# A nanobody against an HTH arsR-type domain-containing protein

The target is an HTH arsR-type domain-containing protein: MSNETRRLIRDRIDRDPGIHFRALTRALDLATGQVQYHLRRLDDVTAETVNGRTHYYPPEYDGWERRVIALLRRETARDVVTTLFETDGARPDAVADRLGIARSTLEHHLDGLVEHDVVEKRREAGRVTLELVDPAETARLVRELDPSLPARLTDRFERLVDNLLESPE

The starting nanobody, numbered sequentially along its chain: QVQLVESGGGLVQPGGSLRLSCAASGSISIFNLMGWYRQAPGEQRESVASMNKAGETNYADSVKGRFTISRDNAKNTVALQMNSLKPEDTAVYYCHARLYRSDGRLDYWGQGTQVTVSS

Here is the predicted structure of the unmutated complex.
């Protein structure tokens, strides 16, 4: 038996991929036990634990995408990724300067982004350049979390999707 | 644009089997999610089974162990093998695909195929 509460939970997860458990209970003003009961009964929701918090996703996101979404719920992480997409890579100092953040703040977010294969550090002759591991997929995920992204990023993403549709495998 | 065409529906006795197939007009590898929904008269459409790009599957509890979703990228088809069918499985079954574009998420639906489980 499905009911209105279970549908509300599912719909919220669809609109807010990667929402963690406590945020879900607060957003819907539901008791913890109600949410747990219905989550156990939702067959089209995937749970994944990232940094000690359980996040909930619609089924279209795979393991890497789920971890990226969890990381990009932090605004600074999104800004780092957006900057690297716009610059097609950048040195850490350039990223920190552009974002107006301390280098230590940047390194904090980079730790997670590198650990989960979102950003890679390329080292040549003692110099470090930051690059996105998968720019196209990362840009798609960033757009899903913040549709107000700059038009330049939107145009690049649109062209990548259009190419996929016009070039069958 | 993208068209999804279901086949394989019909009338079957309880305990029988049917295999639904969904042919896509283009490469199915581009879809973030493909799957099957069903809707019985007077009820809301519900998810039955789905598969993402990585091949991870999800099933409604009511069909676990009885239904199997699969895909064939070479034929651009997604199939639903339905075994041990029950009268409560009677519904119109819809093929579903989800794709992301720059202007948002797109959902594509087939026209549906009727499955009737009755003696």
């Amino acid at each position: 038996m499905s009911n209105e509460t279970r549908r509300l939970i599912r719909d919220r997860i669809d609109r807010d991929p990667g929402i963690h458990f406590r945020a879900l209970t607060r957003a819907l003003d539901l008791a913890t036990g109600q949410v747990q009961y219905h989550l156990r009964r939702l067959d089209d929701v995937t749970a994944e634990t990232v940094n000690g918090r359980t996040h909930y996703y619609p089924p279209e996101y795979d393991g890497w995408e789920r971890r990226v979404i969890a990381l990009l719920r932090r605004e600074t992480a999104r800004d780092v990724v957006t900057t690297l997409f716009e610059t097609d890579g950048a040195r850490p100092d350039a990223v920190a300067d552009r974002l107006g953040i301390a280098r230590s703040t940047l390194e904090h977010h980079l730790d997670g982004l590198v650990e989960h294969d979102v950003v890679e550090k390329r080292r040549e002759a003692g110099r470090v350049t930051l690059e996105l591991v998968d720019p196209a997929e990362t840009a798609r995920l960033v757009r899903e979390l913040d549709p107000s992204l700059p038009a330049r990023l939107t145009d690049r993403f649109e062209r990548l999707v259009d190419n996929l549709l016009e070039s069958p495998e | 644009q993208v068209q999804l065409v279901e086949s394989g529906g019909g009338l079957v006795q309880p305990g029988g089997s049917l295999r639904l197939s969904c042919a896509a007009s283009g490469s199915i590898s581009i879809f973030n999610l493909m799957g099957w929904y069903r809707q019985a008269p007077g009820e809301q459409r519900e998810s039955v089974a789905s598969m993402n790009k990585a091949g991870e599957t999800n099933y409604a509890d009511s069909v676990k162990g009885r239904f199997t979703i699969s895909r064939d990228n070479a034929k651009n088809t997604v199939a639903l093998q339905m075994n041990s069918l029950k009268p409560e499985d009677t519904a119109v079954y819809y093929c579903h695909a989800r794709l992301y574009r720059s202007d948002g998420r797109l959902d594509y639906w087939g026209q549906g195929t009727q499955v009737t489980v009755s003696s």

All structures and outcomes here are computed predictions, and none has been confirmed by experiment.

## The binder's loops around target Pro59 to Arg66

The first design, Ile30→Leu + Ala54→Pro, has far lower predicted affinity than the starting nanobody. Originally, binder Ile30 in CDR1 has no steady contact, while Ala54 in CDR2 rests against target Asp62. The variant cannot be placed reliably on the target. Proline may distort CDR2, but the two effects cannot be separated.

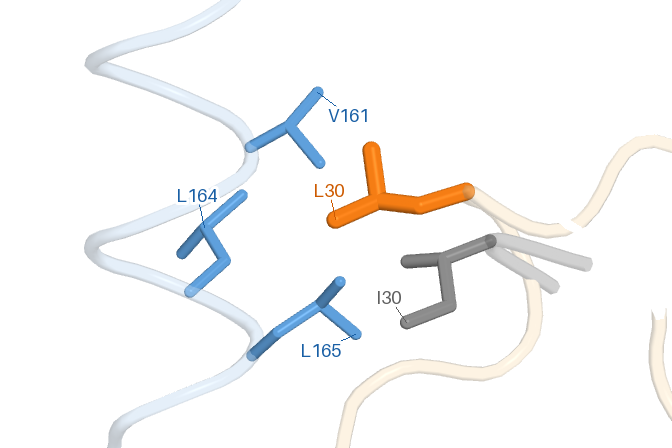
Ile30→Leu near target Val161, Leu164 and Leu165, with the old side chain gray, the new one orange and target residues blue. Here and below, any dashes link polar atoms that lie close in one sampled model; some don't hold up in repeat predictions, and the text doesn't count them.

With Glu56→Pro + Gly104→Arg, predicted affinity is essentially unchanged, and the start remains the running best. CDR2 loses the salt bridge from Glu56 to target Arg66. In CDR3, Gly104 grazes target Arg143, whereas Arg104 grazes target Glu75 and Thr76. Because the binder adopts a different pose, this says little about the bridge's value in the original one.

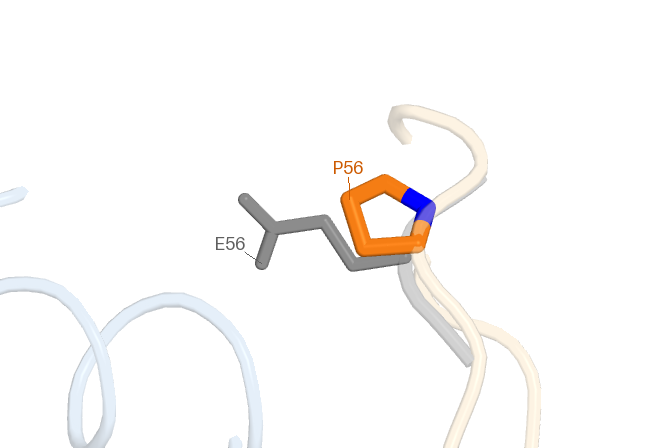
Glu56→Pro, with the old binder laid onto the new pose and no target residue close enough to draw.

Arg98→Tyr + Gly104→Ile, both in CDR3, brings a large predicted loss. Binder Arg98 forms salt bridges with target Asp14 and Glu60, which tyrosine cannot reproduce, and no dependable pose emerges. The ring may fit poorly, or isoleucine may restrict a loop that glycine leaves flexible.

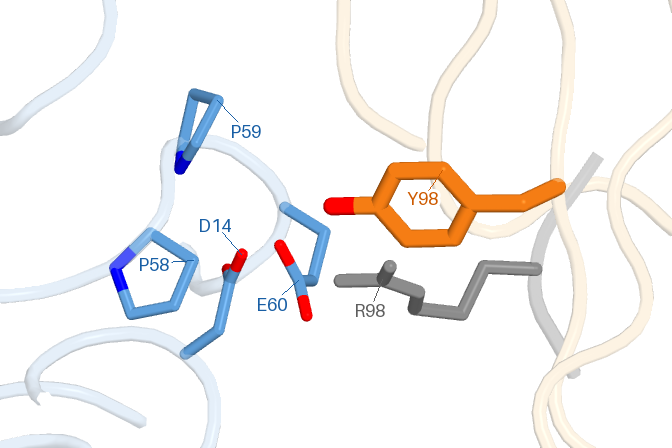
Arg98→Tyr beside target Asp14, Pro58, Pro59 and Glu60.

Predicted affinity decreases sharply with Glu56→Ser + Asp103→Glu. Serine removes the charge that pairs with target Arg66, while glutamate lengthens a CDR3 residue that only brushes target Arg143. The lost bridge is a plausible cause, but the variant's placement is uncertain, and the Pro56 design gives up that bridge without evident cost.

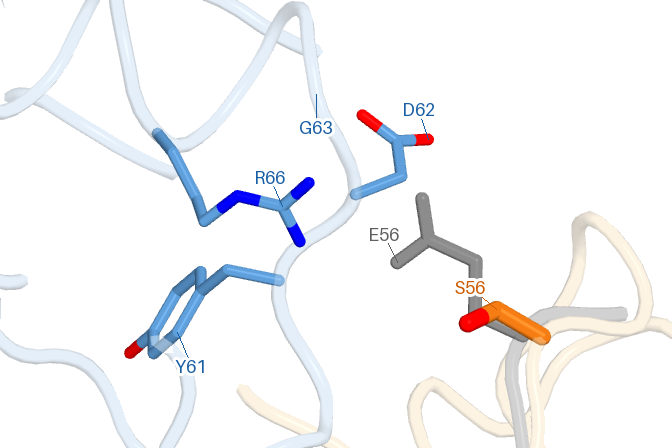
Glu56→Ser laid onto the earlier pose, near target Tyr61, Asp62, Gly63 and Arg66.

For Ser50→Gly + Asn52→Lys in CDR2, predicted affinity is much lower. Binder Ser50 hardly reaches target Pro59, but Asn52 hydrogen-bonds to that residue's backbone and lies against target Glu60. The variant has no well-defined pose. Although lysine complements the acidic surroundings, it may be too long to replace a short, directional amide contact.

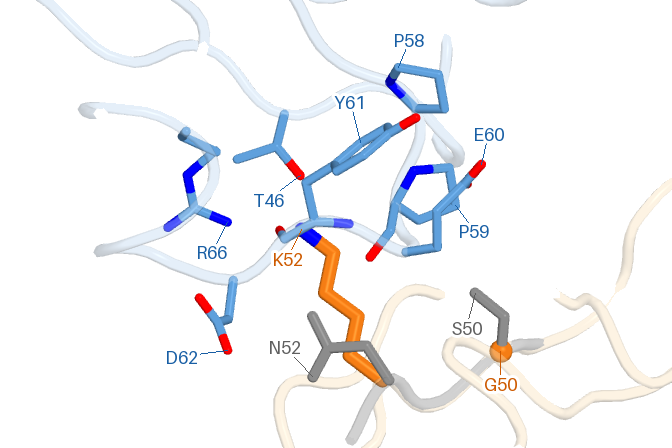
Ser50→Gly + Asn52→Lys laid onto the earlier pose, near target Pro59, Glu60 and Asp62.

## Target Glu60 and the helix around Glu158

Arg98→Leu + Ser102→Ile gives a large predicted gain and becomes the running best. Binder position 98 trades its salt bridges for simple packing against target Glu60. Ser102 offers a backbone hydrogen bond to target Arg143, whereas Ile102 nestles among target Arg140, Arg143, Thr154, Phe157 and Glu158, with its backbone bonded to Glu158.

Binder Arg101 also gains a salt bridge to Glu158, although Tyr100 loses its hydrogen bond to target Tyr61 and its contact with target Glu144. CDR3 appears to settle better against the helix, but neither substitution can take the credit alone.

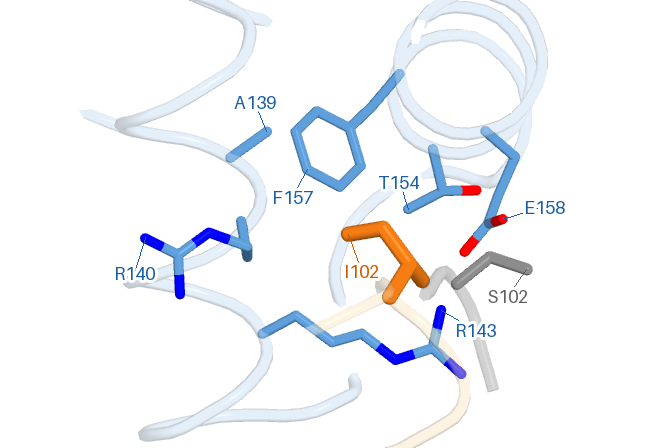
Ser102→Ile among target Arg140, Arg143, Thr154, Phe157 and Glu158.

Adding Ser27→Tyr + Leu98→Phe decreases predicted affinity greatly. In CDR1, Tyr27 makes fuller contact with target Pro168 than serine does, and Phe98 still meets target Glu60. Elsewhere, binder Ile30 and Leu99 lose target Leu165, and the hydrogen bond from Tyr100 moves from target Glu60 to Tyr61. The larger rings seem to shift the loops, at a cost that a new bridge from binder Lys53 to target Asp62 does not repay.

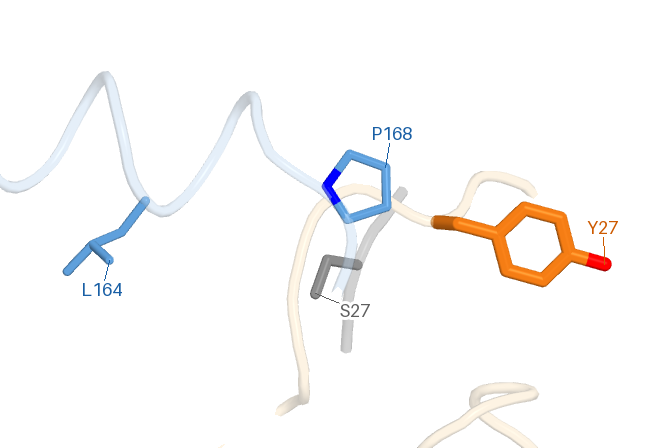
Ser27→Tyr beside target Leu164 and Pro168.

Predicted affinity increases with Asn58→Phe + Ile102→Ser, and both are carried forward. In CDR2, Asn58 only skims target Asp43, Asp44 and Pro59, while Phe58 lies against Pro59, a favorable pairing of nonpolar rings. The restored Ser102 hydrogen-bonds to target Thr154 and Glu158, and through its backbone to Arg143 and Glu158. The running best now differs from the start only by Phe58 and Leu98, so its advantage does not require Ile102.

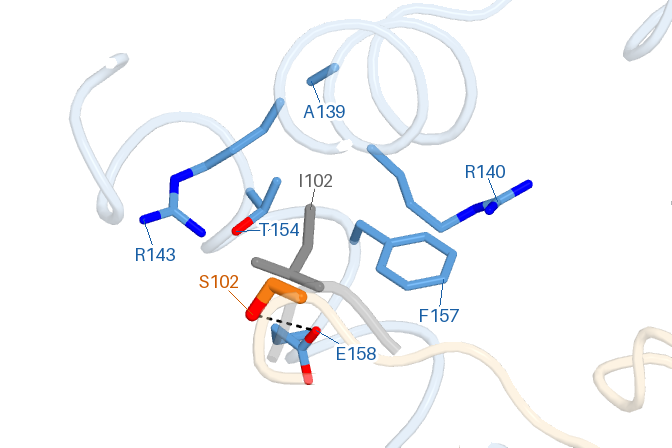
Ile102→Ser among target Arg143, Thr154, Phe157 and Glu158.

Tyr100→Leu + Ser102→Pro leaves predicted affinity about level and is not retained. Leu100 keeps tyrosine's packing against target Glu60 and Tyr61 but lacks its hydrogen bond to Glu60. Pro102 exchanges serine's hydrogen bonds for packing against target Arg140, Thr154, Phe157 and Glu158, and binder Arg105 gains a salt bridge to Glu60. The new contacts may offset the lost ones.

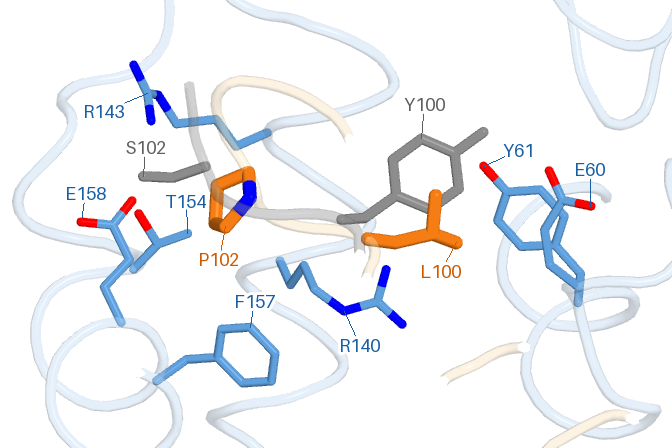
Tyr100→Leu + Ser102→Pro with target Glu60, Tyr61, Arg140, Thr154, Phe157 and Glu158.

## CDR2 and its partners at target Pro59

A large predicted loss follows Asn32→His + Asn52→Val. Binder Asn32 in CDR1 makes only glancing contact with target Glu60, Glu65 and Arg140, whereas Asn52 supplies the hydrogen bond to the backbone of target Pro59. Valine's side chain cannot make that bond. This is a likely explanation, although the variant yields no trustworthy pose and histidine may contribute.

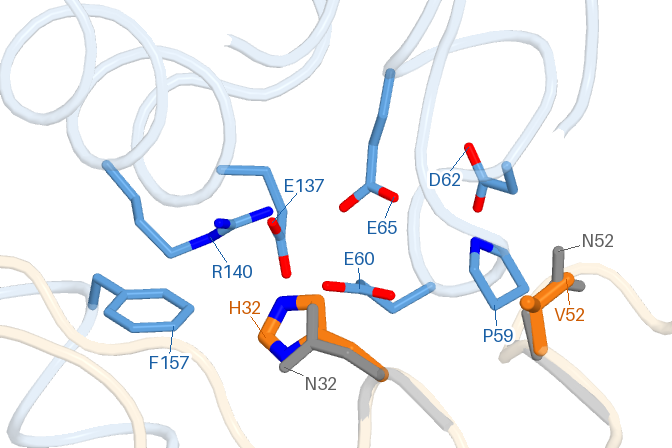
Asn32→His + Asn52→Val laid onto the earlier pose, near target Pro59, Glu60, Glu65 and Arg140.

With Phe58→Lys + Arg105→Phe, predicted affinity is far lower. A flexible, charged chain replaces the ring on target Pro59, and CDR3 loses a positive charge at the edge of target Glu60. Both exchanges plausibly spoil a chemical match, but the modelled complex is too uncertain to show new contacts.

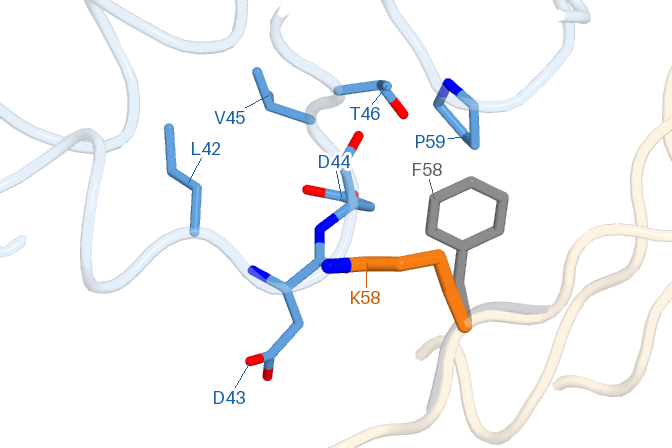
Phe58→Lys laid onto the earlier pose, near target Asp43, Asp44, Thr46 and Pro59.

Asn52→Ser + Arg101→Asn decreases predicted affinity steeply. In the running best, binder Arg101 forms salt bridges with target Glu158 and Asp162 and lies along Val161. Asparagine has neither that charge nor that reach, and Ser52 may be too short to bond to target Pro59. Either could explain why the variant finds no convincing pose.

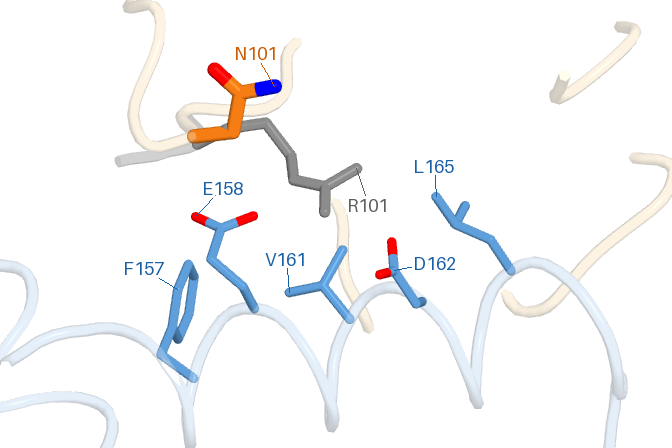
Arg101→Asn laid onto the earlier pose, near target Glu158, Val161 and Asp162.

## The flanks at target Leu164 and Thr46

Predicted affinity is higher with Ser27→Arg + Ala54→Gly, which becomes the running best. Binder Ser27 touches target Leu164 and shares a backbone hydrogen bond with it. Arg27 lacks that bond but extends across target Leu164 and Ser167, with no salt bridge. Gly54 largely withdraws from target Asp62, and binder Phe58 gains contact with target Thr46. The benefit could come from arginine's reach, a more pliable CDR2, or both.

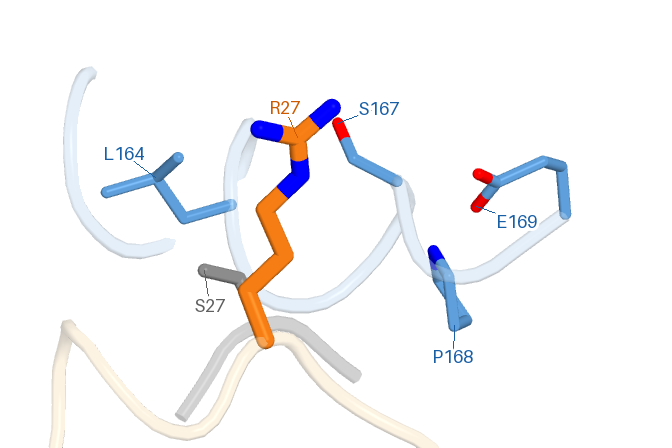
Ser27→Arg beside target Leu164, Ser167, Pro168 and Glu169.

Ile30→Lys + Leu98→Ile produces a predicted loss. Binder Ile30 sits against target Leu164 and Leu165, while Lys30 merely brushes Leu164 and Ser167. Ile98, branched nearer the backbone than leucine, scarcely reaches target Glu60. Binder Phe58, Leu99 and Arg101 also lose some packing. A charge facing a nonpolar patch and an altered shape at position 98 may both loosen the fit.

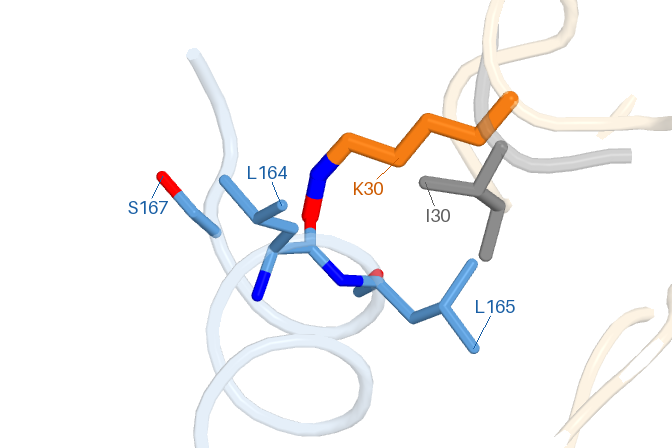
Ile30→Lys beside target Leu164, Leu165 and Ser167.

For Phe58→Tyr + Ser102→Pro, predicted affinity is lower. Tyr58 keeps target Pro59, reaches Asp44 and hydrogen-bonds to Thr46. Pro102 contacts target Phe157 and Glu158 and makes a backbone bond to Arg143, but forfeits serine's hydrogen bonds to Glu158. Packing by binder Ile30, Leu99 and Arg101 also diminishes. These losses may outweigh the new bonds, though proline is tolerated alongside Leu100 and cannot be blamed alone.

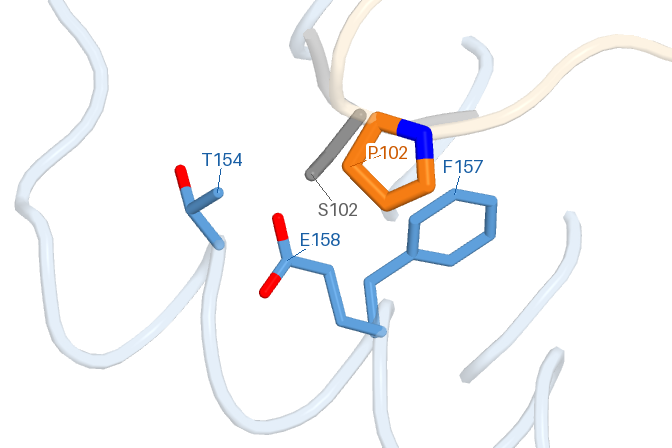
Ser102→Pro beside target Thr154, Phe157 and Glu158.

## The whole interface

The best design overall carries Ser27→Arg + Ala54→Gly + Asn58→Phe + Arg98→Leu. Its predicted affinity is far higher than that of the start, and its interface is modelled with confidence.

Its sequence is: QVQLVESGGGLVQPGGSLRLSCAASGRISIFNLMGWYRQAPGEQRESVASMNKGGETFYADSVKGRFTISRDNAKNTVALQMNSLKPEDTAVYYCHALLYRSDGRLDYWGQGTQVTVSS

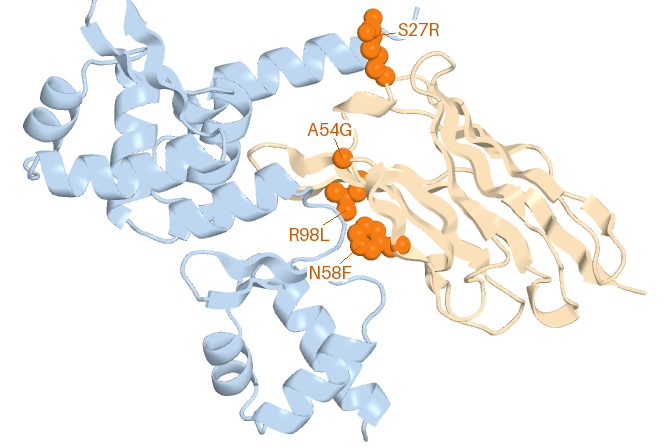
The final complex, with the target pale blue, the binder pale orange and side chains that differ from the start as orange spheres.

The predictions favor a binder that spans two target surfaces, though paired substitutions make each positional preference an inference. On the target loop from Pro59 to Asp62, they favor a short amide at binder position 52 for the backbone hydrogen bond, phenylalanine at 58 against Pro59, and leucine at 98 against Glu60. Binder Leu33 and Tyr100 add packing, while Lys53, Glu56 and Arg105 pair with target Glu137, Arg66 and Glu60, respectively.

Along the target helix from Thr154 to Leu165, they favor arginine at binder position 101 for the acidic Glu158 and Asp162, and nonpolar residues at 30 and 99 for Val161, Leu164 and Leu165. A small hydrogen-bonding serine suits binder position 102, although isoleucine is also accommodated. A long side chain at 27 is favored together with glycine at 54.

The predictions disfavor designs that replace binder Asn52 or Arg101, put lysine at 30 or 58, place an aromatic ring or isoleucine at 98, or introduce proline at 54. Although much of the site is acidic, they favor close nonpolar packing and well-placed polar contacts over simply adding positive charge.